# Substitutions in a minibinder against a NifU-like protein

The target was the nitrogen fixation NifU-like protein from Microbacteriaceae.

Target sequence: MSLEALYQELLLDHSKRPRGKHLADEEGRTATSHQHNPVCGDDVTLRVRVSSDGDTIRDVTWEGAGCSVSQASASMLTELVEGMPRGEAVALIDGFRTALRSRGEIPLDEDVYLDAAALSGVSRYVARVKCAMLAWVALEDALARA

Starting binder sequence: SLEYHRLFFRVAVRLLRRAVYYGDPRSFRRFLALFEAGLAAFRRGDGEDRDLQREVARLQAEAARRGEELARQ

Modelled complex:
């Protein structure tokens, strides 16, 4: 069994059983972002809840219809950033964007991105890059307003 | 390579954790079979690195603990 095949299993599992696919109540310090991907027609509504001082992500929840890549990416993002300092999450989003725009030249480091490292190969397919980025753009927007 | 095997087993354990999270023993068994296939391949070829052997043993023990956790659900 190859690592590539295992990553495909991981992506498929996240798409079928996504983490955080339900919008949490707007309790405490929150923001919501709506994003649409005109390339694949996917959309996401994503809500971040942060600590009262704004320094820590409590959770990320979302809903929306989309392809398996966008659904898996949102699920992976939810798992990755729960409990994370806001500044670390912003840096993570910046690094993810850079890697996905690299056309395969910059891989996603598994030690940093965990399950989302399975999305490294997406950067070779321009159409799939927007699918993978959708939830991350939504989180970036929400964090800027939360 | 050694990094290849390290990634393989880490990812496989995370798949097992997900099956436990969702209480899904059918998926757990399927993902465990992937882990065991990777272990068999590791032992045939690249099993001489002591640090990697220790990490694989740790991950195998975690897989066993996750199986017990799922059985208690």
């Amino acid at each position: 069994m190859s690592l590539e095949a295992l990553y495909q299993e991981l992506l498929l599992d996240h798409s079928k059983r996504p983490r955080g696919k339900h919008l949490a109540d707007e309790e405490g310090r929150t923001a919501t972002s709506h994003q649409h991907n005109p390339v694949c027609g996917d959309d996401v509504t994503l809500r971040v809840r942060v600590s009262s001082d704004g320094d820590t992500i409590r959770d990320v929840t979302w809903e929306g219809a989309g392809c398996s890549v966008s659904q898996a990416s949102a699920s992976m993002l939810t798992e990755l950033v729960e409990g994370m300092p806001r500044g670390e999450a912003v840096a993570l989003i910046d690094g993810f964007r850079t890697a996905l725009r690299s056309r395969g030249e910059i891989p996603l480091d598994e030690d940093v991105y965990l399950d989302a490292a399975a999305l490294s190969g997406v950067s070779r397919y321009v159409a799939r890059v927007k699918c993978a980025m959708l939830a991350w753009v939504a989180l970036e927007d929400a964090l800027a307003r939360a | 390579s050694l990094e290849y095997h390290r990634l393989f087993f880490r990812v496989a354990v995370r798949l097992l954790r997900r099956a436990v999270y969702y209480g899904d023993p059918r998926s757990f068994r399927r993902f465990l079979a992937l882990f065991e296939a990777g272990l068999a391949a590791f032992r045939r070829g690249d099993g001489e690195d002591r640090d990697l052997q220790r990490e694989v043993a740790r991950l195998q023990a975690e897989a066993a603990r996750r199986g017990e956790e799922l059985a208690r659900q």

All structures and binding outcomes here were predicted by computation, and none was measured.

## Step 1: L34->A

The modelled interaction got stronger with L34->A in binder helix 2, and this variant became the baseline. Alanine still touched target M1, while binder F31 gained contact with target E9 and binder Y4, F8 and L15 shed some packing. The smaller side chain may have let helix 2 settle more comfortably.

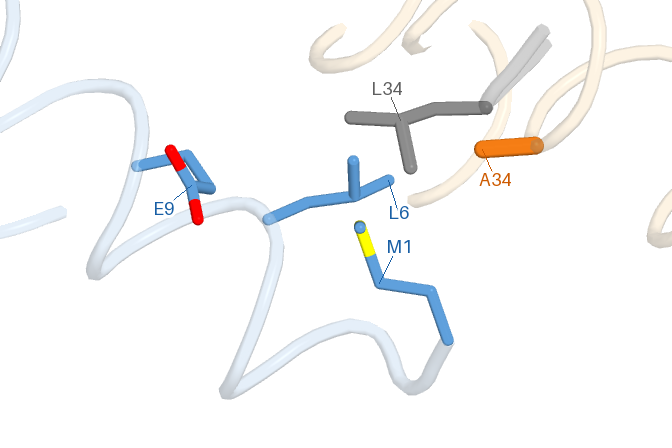
L34->A near target M1, L6 and E9, with the old side chain gray, the new one orange and target residues blue. In every panel, a dashed line is a polar contact in that particular model; a bond that most other predictions lack is treated as absent in the text.

## Step 2: Y22->I and F31->I

Together, Y22->I in helix 1 and F31->I in helix 2 made the modelled interaction much weaker than the baseline's. Position 22 lost its hydrogen bond to the backbone of target R17, and position 31 moved from target E9 to M1. Binder R18 also lost its hydrogen bonds to target H14 and R17. These polar losses probably mattered, but neither substitution was tested alone.

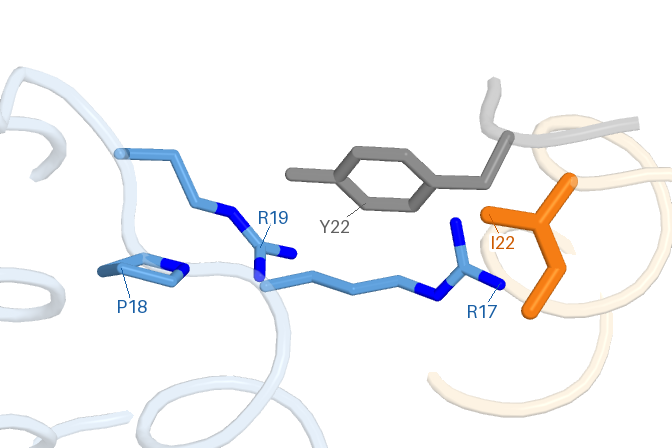
Y22->I beside target R17, P18 and R19.

## Step 3: R10->S

With R10->S in helix 1, the design was less likely to bind, by the model. Arginine had formed salt bridges with target E110 and D111, whereas serine offered only a hydrogen bond to E110. This acidic patch appeared to prefer a long, positively charged partner.

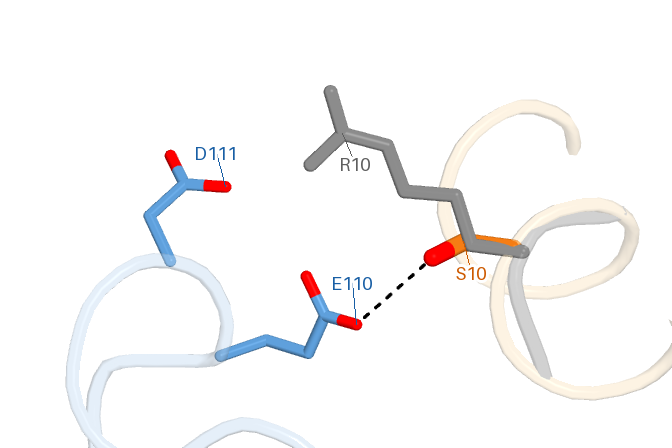
R10->S near target E110 and D111.

## Step 4: Y4->F

Y4->F, early in helix 1, weakened the modelled interaction. The ring still rested against target L3, but without the hydroxyl it could not hydrogen-bond to that residue's backbone, which likely explained the decline.

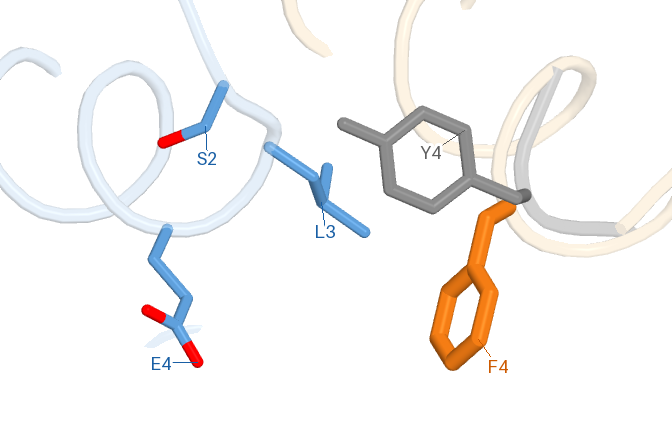
Y4->F with target S2, L3 and E4.

## Step 5: V11->A

After V11->A in helix 1, the design was more likely to bind, by the model, and the substitution joined L34->A in the baseline. Alanine kept the contacts with target L6 and Y7, and binder R14 now reached target L10. Less bulk may have allowed a closer fit against this hydrophobic surface.

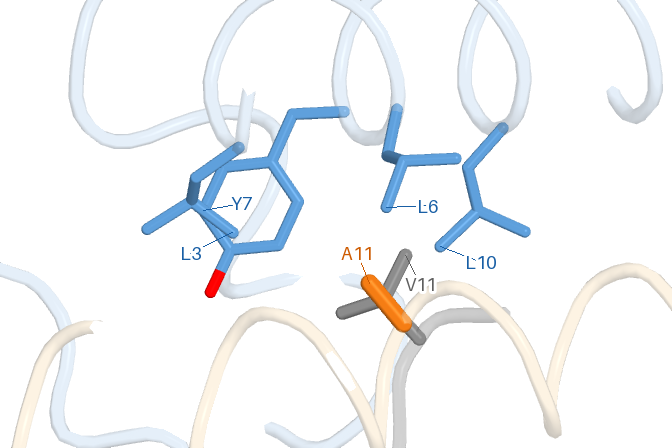
V11->A among target L3, L6, Y7 and L10.

## Step 6: F8->H

The modelled interaction was essentially unchanged by F8->H in helix 1, so the baseline kept phenylalanine. Histidine preserved the packing against target S2, L3 and L6 and added a hydrogen bond to the backbone of target M1. The cost of burying a more polar ring may have offset that bond.

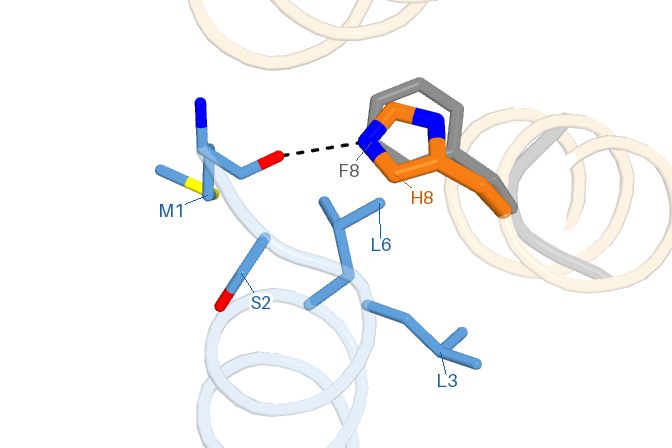
F8->H beside target M1, S2, L3 and L6.

## Step 7: F8->S and L15->V

Combining F8->S and L15->V in helix 1 left the design far less likely to bind, by the model. The original side chains had together covered target S2, L3, L6, E9 and L10. Shrinking both plausibly removed too much hydrophobic surface, although the variant could not be placed reliably enough to read its contacts.

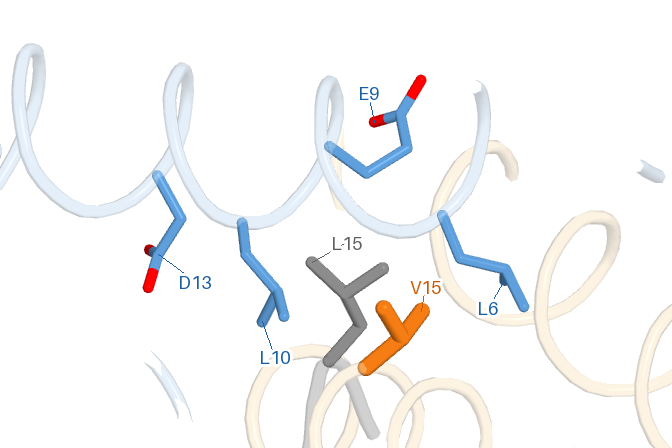
L15->V with target L6, E9, L10 and D13.

## Step 8: L7->Y

L7->Y in helix 1 made the modelled interaction much weaker. Leucine had lain against target L3 and E110, and tyrosine may have been too large for that space. No dependable arrangement of the complex emerged to confirm this.

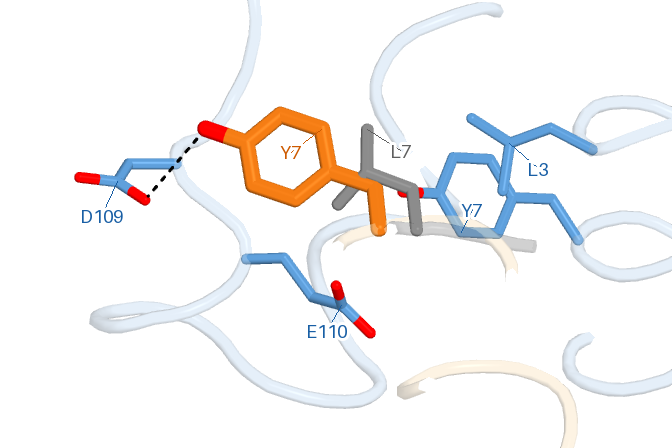
L7->Y near target L3, Y7, D109 and E110.

## Step 9: Y4->R

By the model, the Y4->R variant was about as likely to bind as the baseline, and it was not carried forward. Arginine stayed against target L3 and exchanged the backbone hydrogen bond for a salt bridge with target E4. The new polar link may have compensated, even though binder L15 and A34 lost contact with target L6 and M1, respectively.

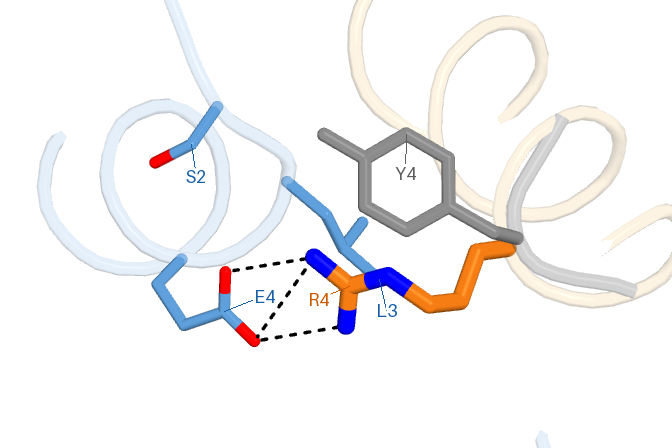
Y4->R beside target S2, L3 and E4.

## Step 10: L7->D

The modelled interaction got weaker with L7->D. Aspartate still touched target L3 but no longer met target E110. A short, negative side chain was presumably a poor match for both a leucine and a glutamate.

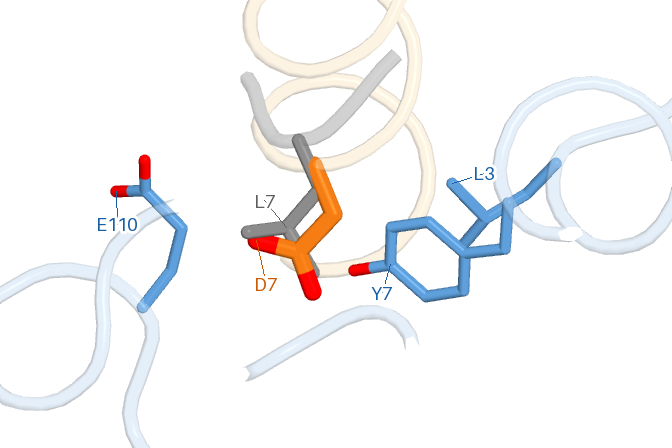
L7->D with target L3, Y7 and E110.

## Step 11: A34->L

Restoring leucine through A34->L made the modelled interaction much weaker. Either residue touched target M1, but with leucine, binder F31 lost target E9 and binder R14 lost target L10. Contacts gained elsewhere, including binder L15 with target D13, evidently did not compensate. As in step 1, the smaller side chain was favored.

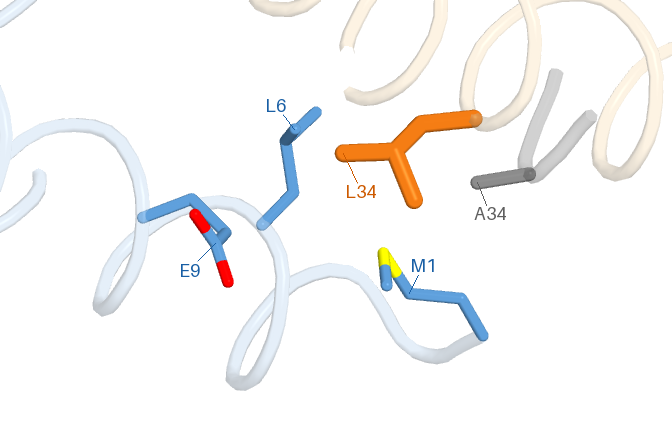
A34->L near target M1, L6 and E9.

## Step 12: R6->H

R6->H in helix 1 left the design far less likely to bind, by the model. In the baseline, arginine formed a salt bridge with target D111, while histidine made no lasting contact with the target. Being shorter and mostly neutral, it probably could not engage the acidic patch.

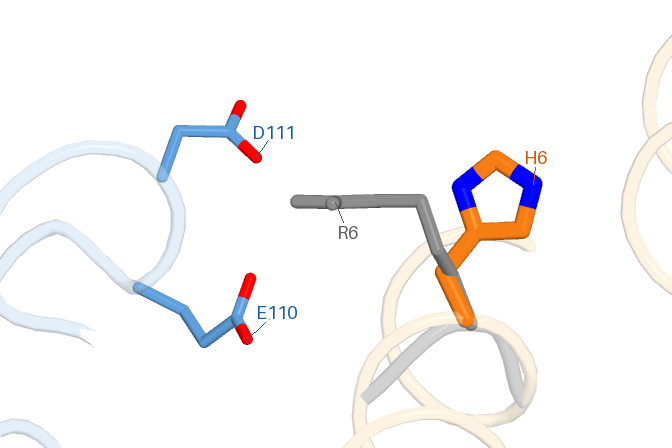
R6->H beside target E110 and D111.

## Step 13: Y4->T and F31->K

A much weaker modelled interaction followed Y4->T with F31->K. Threonine touched target L3 without the backbone hydrogen bond. Lysine replaced packing against target E9 with a salt bridge to target D13, while binder R30 lost its bridge to E9 and binder A11 lost contact with target Y7. The effect could not be assigned to either substitution alone.

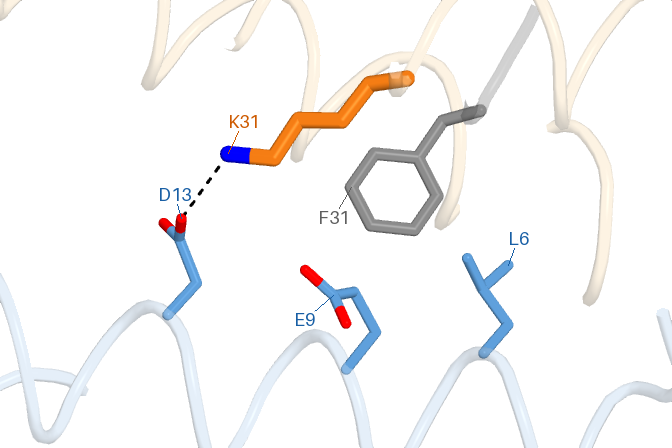
F31->K with target L6, E9 and D13.

## Step 14: L15->V

On its own, L15->V made the design far less likely to bind, by the model. Leucine had spanned target L6, E9 and L10, but valine reached only L10, and binder R14 lost its contact with that residue. Valine seemed too short, which could also account for much of the result in step 7.

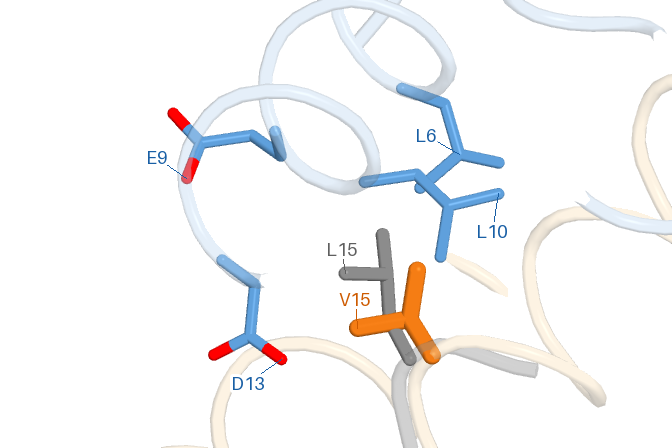
L15->V among target L6, E9, L10 and D13.

## Step 15: L15->W

The modelled interaction became much weaker with L15->W. The prediction gave no trustworthy placement for the binder, so the new contacts were unknown. The large indole ring may not have fitted where leucine met target L6, E9 and L10.

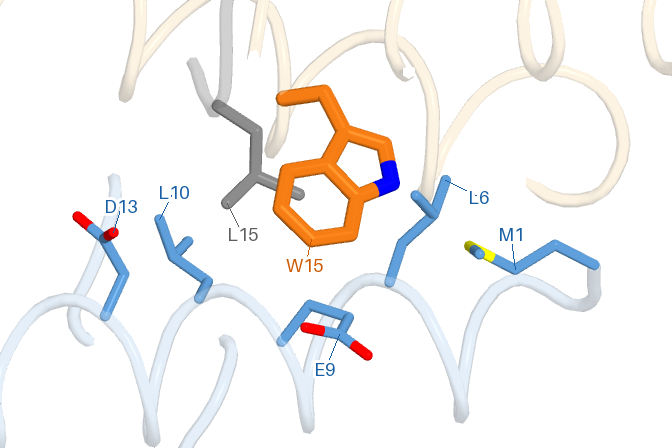
L15->W laid onto the earlier design's pose, with target M1, L6, E9, L10 and D13.

## Step 16: A63->I and R66->L

The pair A63->I and R66->L in helix 3 strengthened the modelled interaction, and both entered the baseline. Neither position had a persistent target contact before or after. Elsewhere, binder F31 gained target L6 and binder A34 lost target M1, shifts that did not clearly explain the result. The more hydrophobic pair may have acted through the binder's own fold.

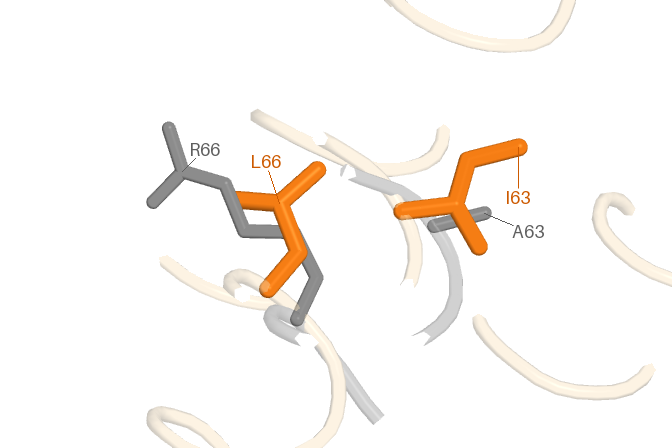
A63->I and R66->L, with no target residue close enough to be drawn.

## Step 17: L15->I

L15->I left the modelled interaction about the same, and the baseline retained leucine. Isoleucine held target L6 and L10 but lost E9, while binder R6 gained a salt bridge to target E110 and binder F31 reached target M1. Taken with valine and tryptophan, this suggested that size mattered more here than branching.

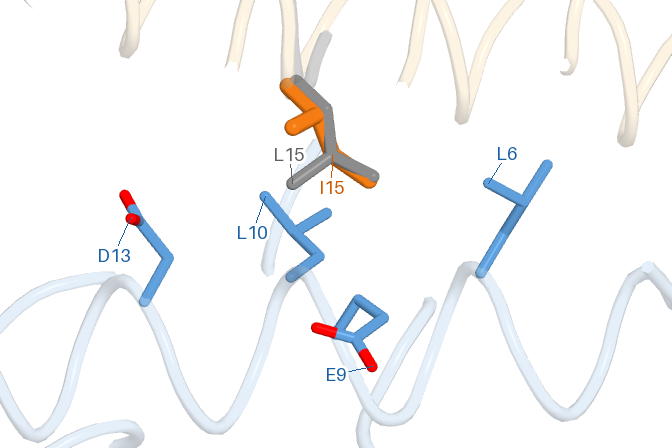
L15->I near target L6, E9, L10 and D13.

## Final design: V11->A, L34->A, A63->I and R66->L

The best design was that of step 16. Its interface was predicted with confidence, and its modelled interaction was much stronger than the starting binder's.

Final binder sequence: SLEYHRLFFRAAVRLLRRAVYYGDPRSFRRFLAAFEAGLAAFRRGDGEDRDLQREVARLQAEIARLGEELARQ

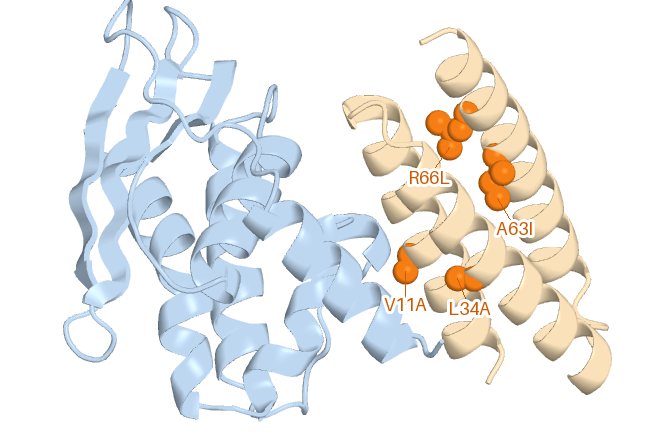
The whole final complex, with the target pale blue, the binder pale orange and the side chains that differ from the start as orange spheres.

## What the predictions favored against this target

Binder helix 1 carried most of the interface. Against target L3, L6, Y7 and L10, the predictions favored closely sized side chains: leucine at binder position 7, a ring at 8, alanine at 11, and leucine or isoleucine at 15. Position 4 did best when it combined packing with a polar link, as tyrosine and arginine did.

Around this core, binder R6, R10 and R14 matched the target's acidic patch of E110, D111 and D115, and binder R18 bridged to target D13 and E79. Binder Y22 and D24 engaged target R17, while binder R30 and F31 met target E9. Of these binder residues, only R6 and R10 were tested individually. The model also preferred alanine at 34 and the hydrophobic pair at 63 and 66.

The predictions argued against replacing the arginines at 6 and 10 with shorter neutral residues, placing tyrosine or aspartate at 7, adding bulk at 11 or 34, and making position 15 either smaller or much larger.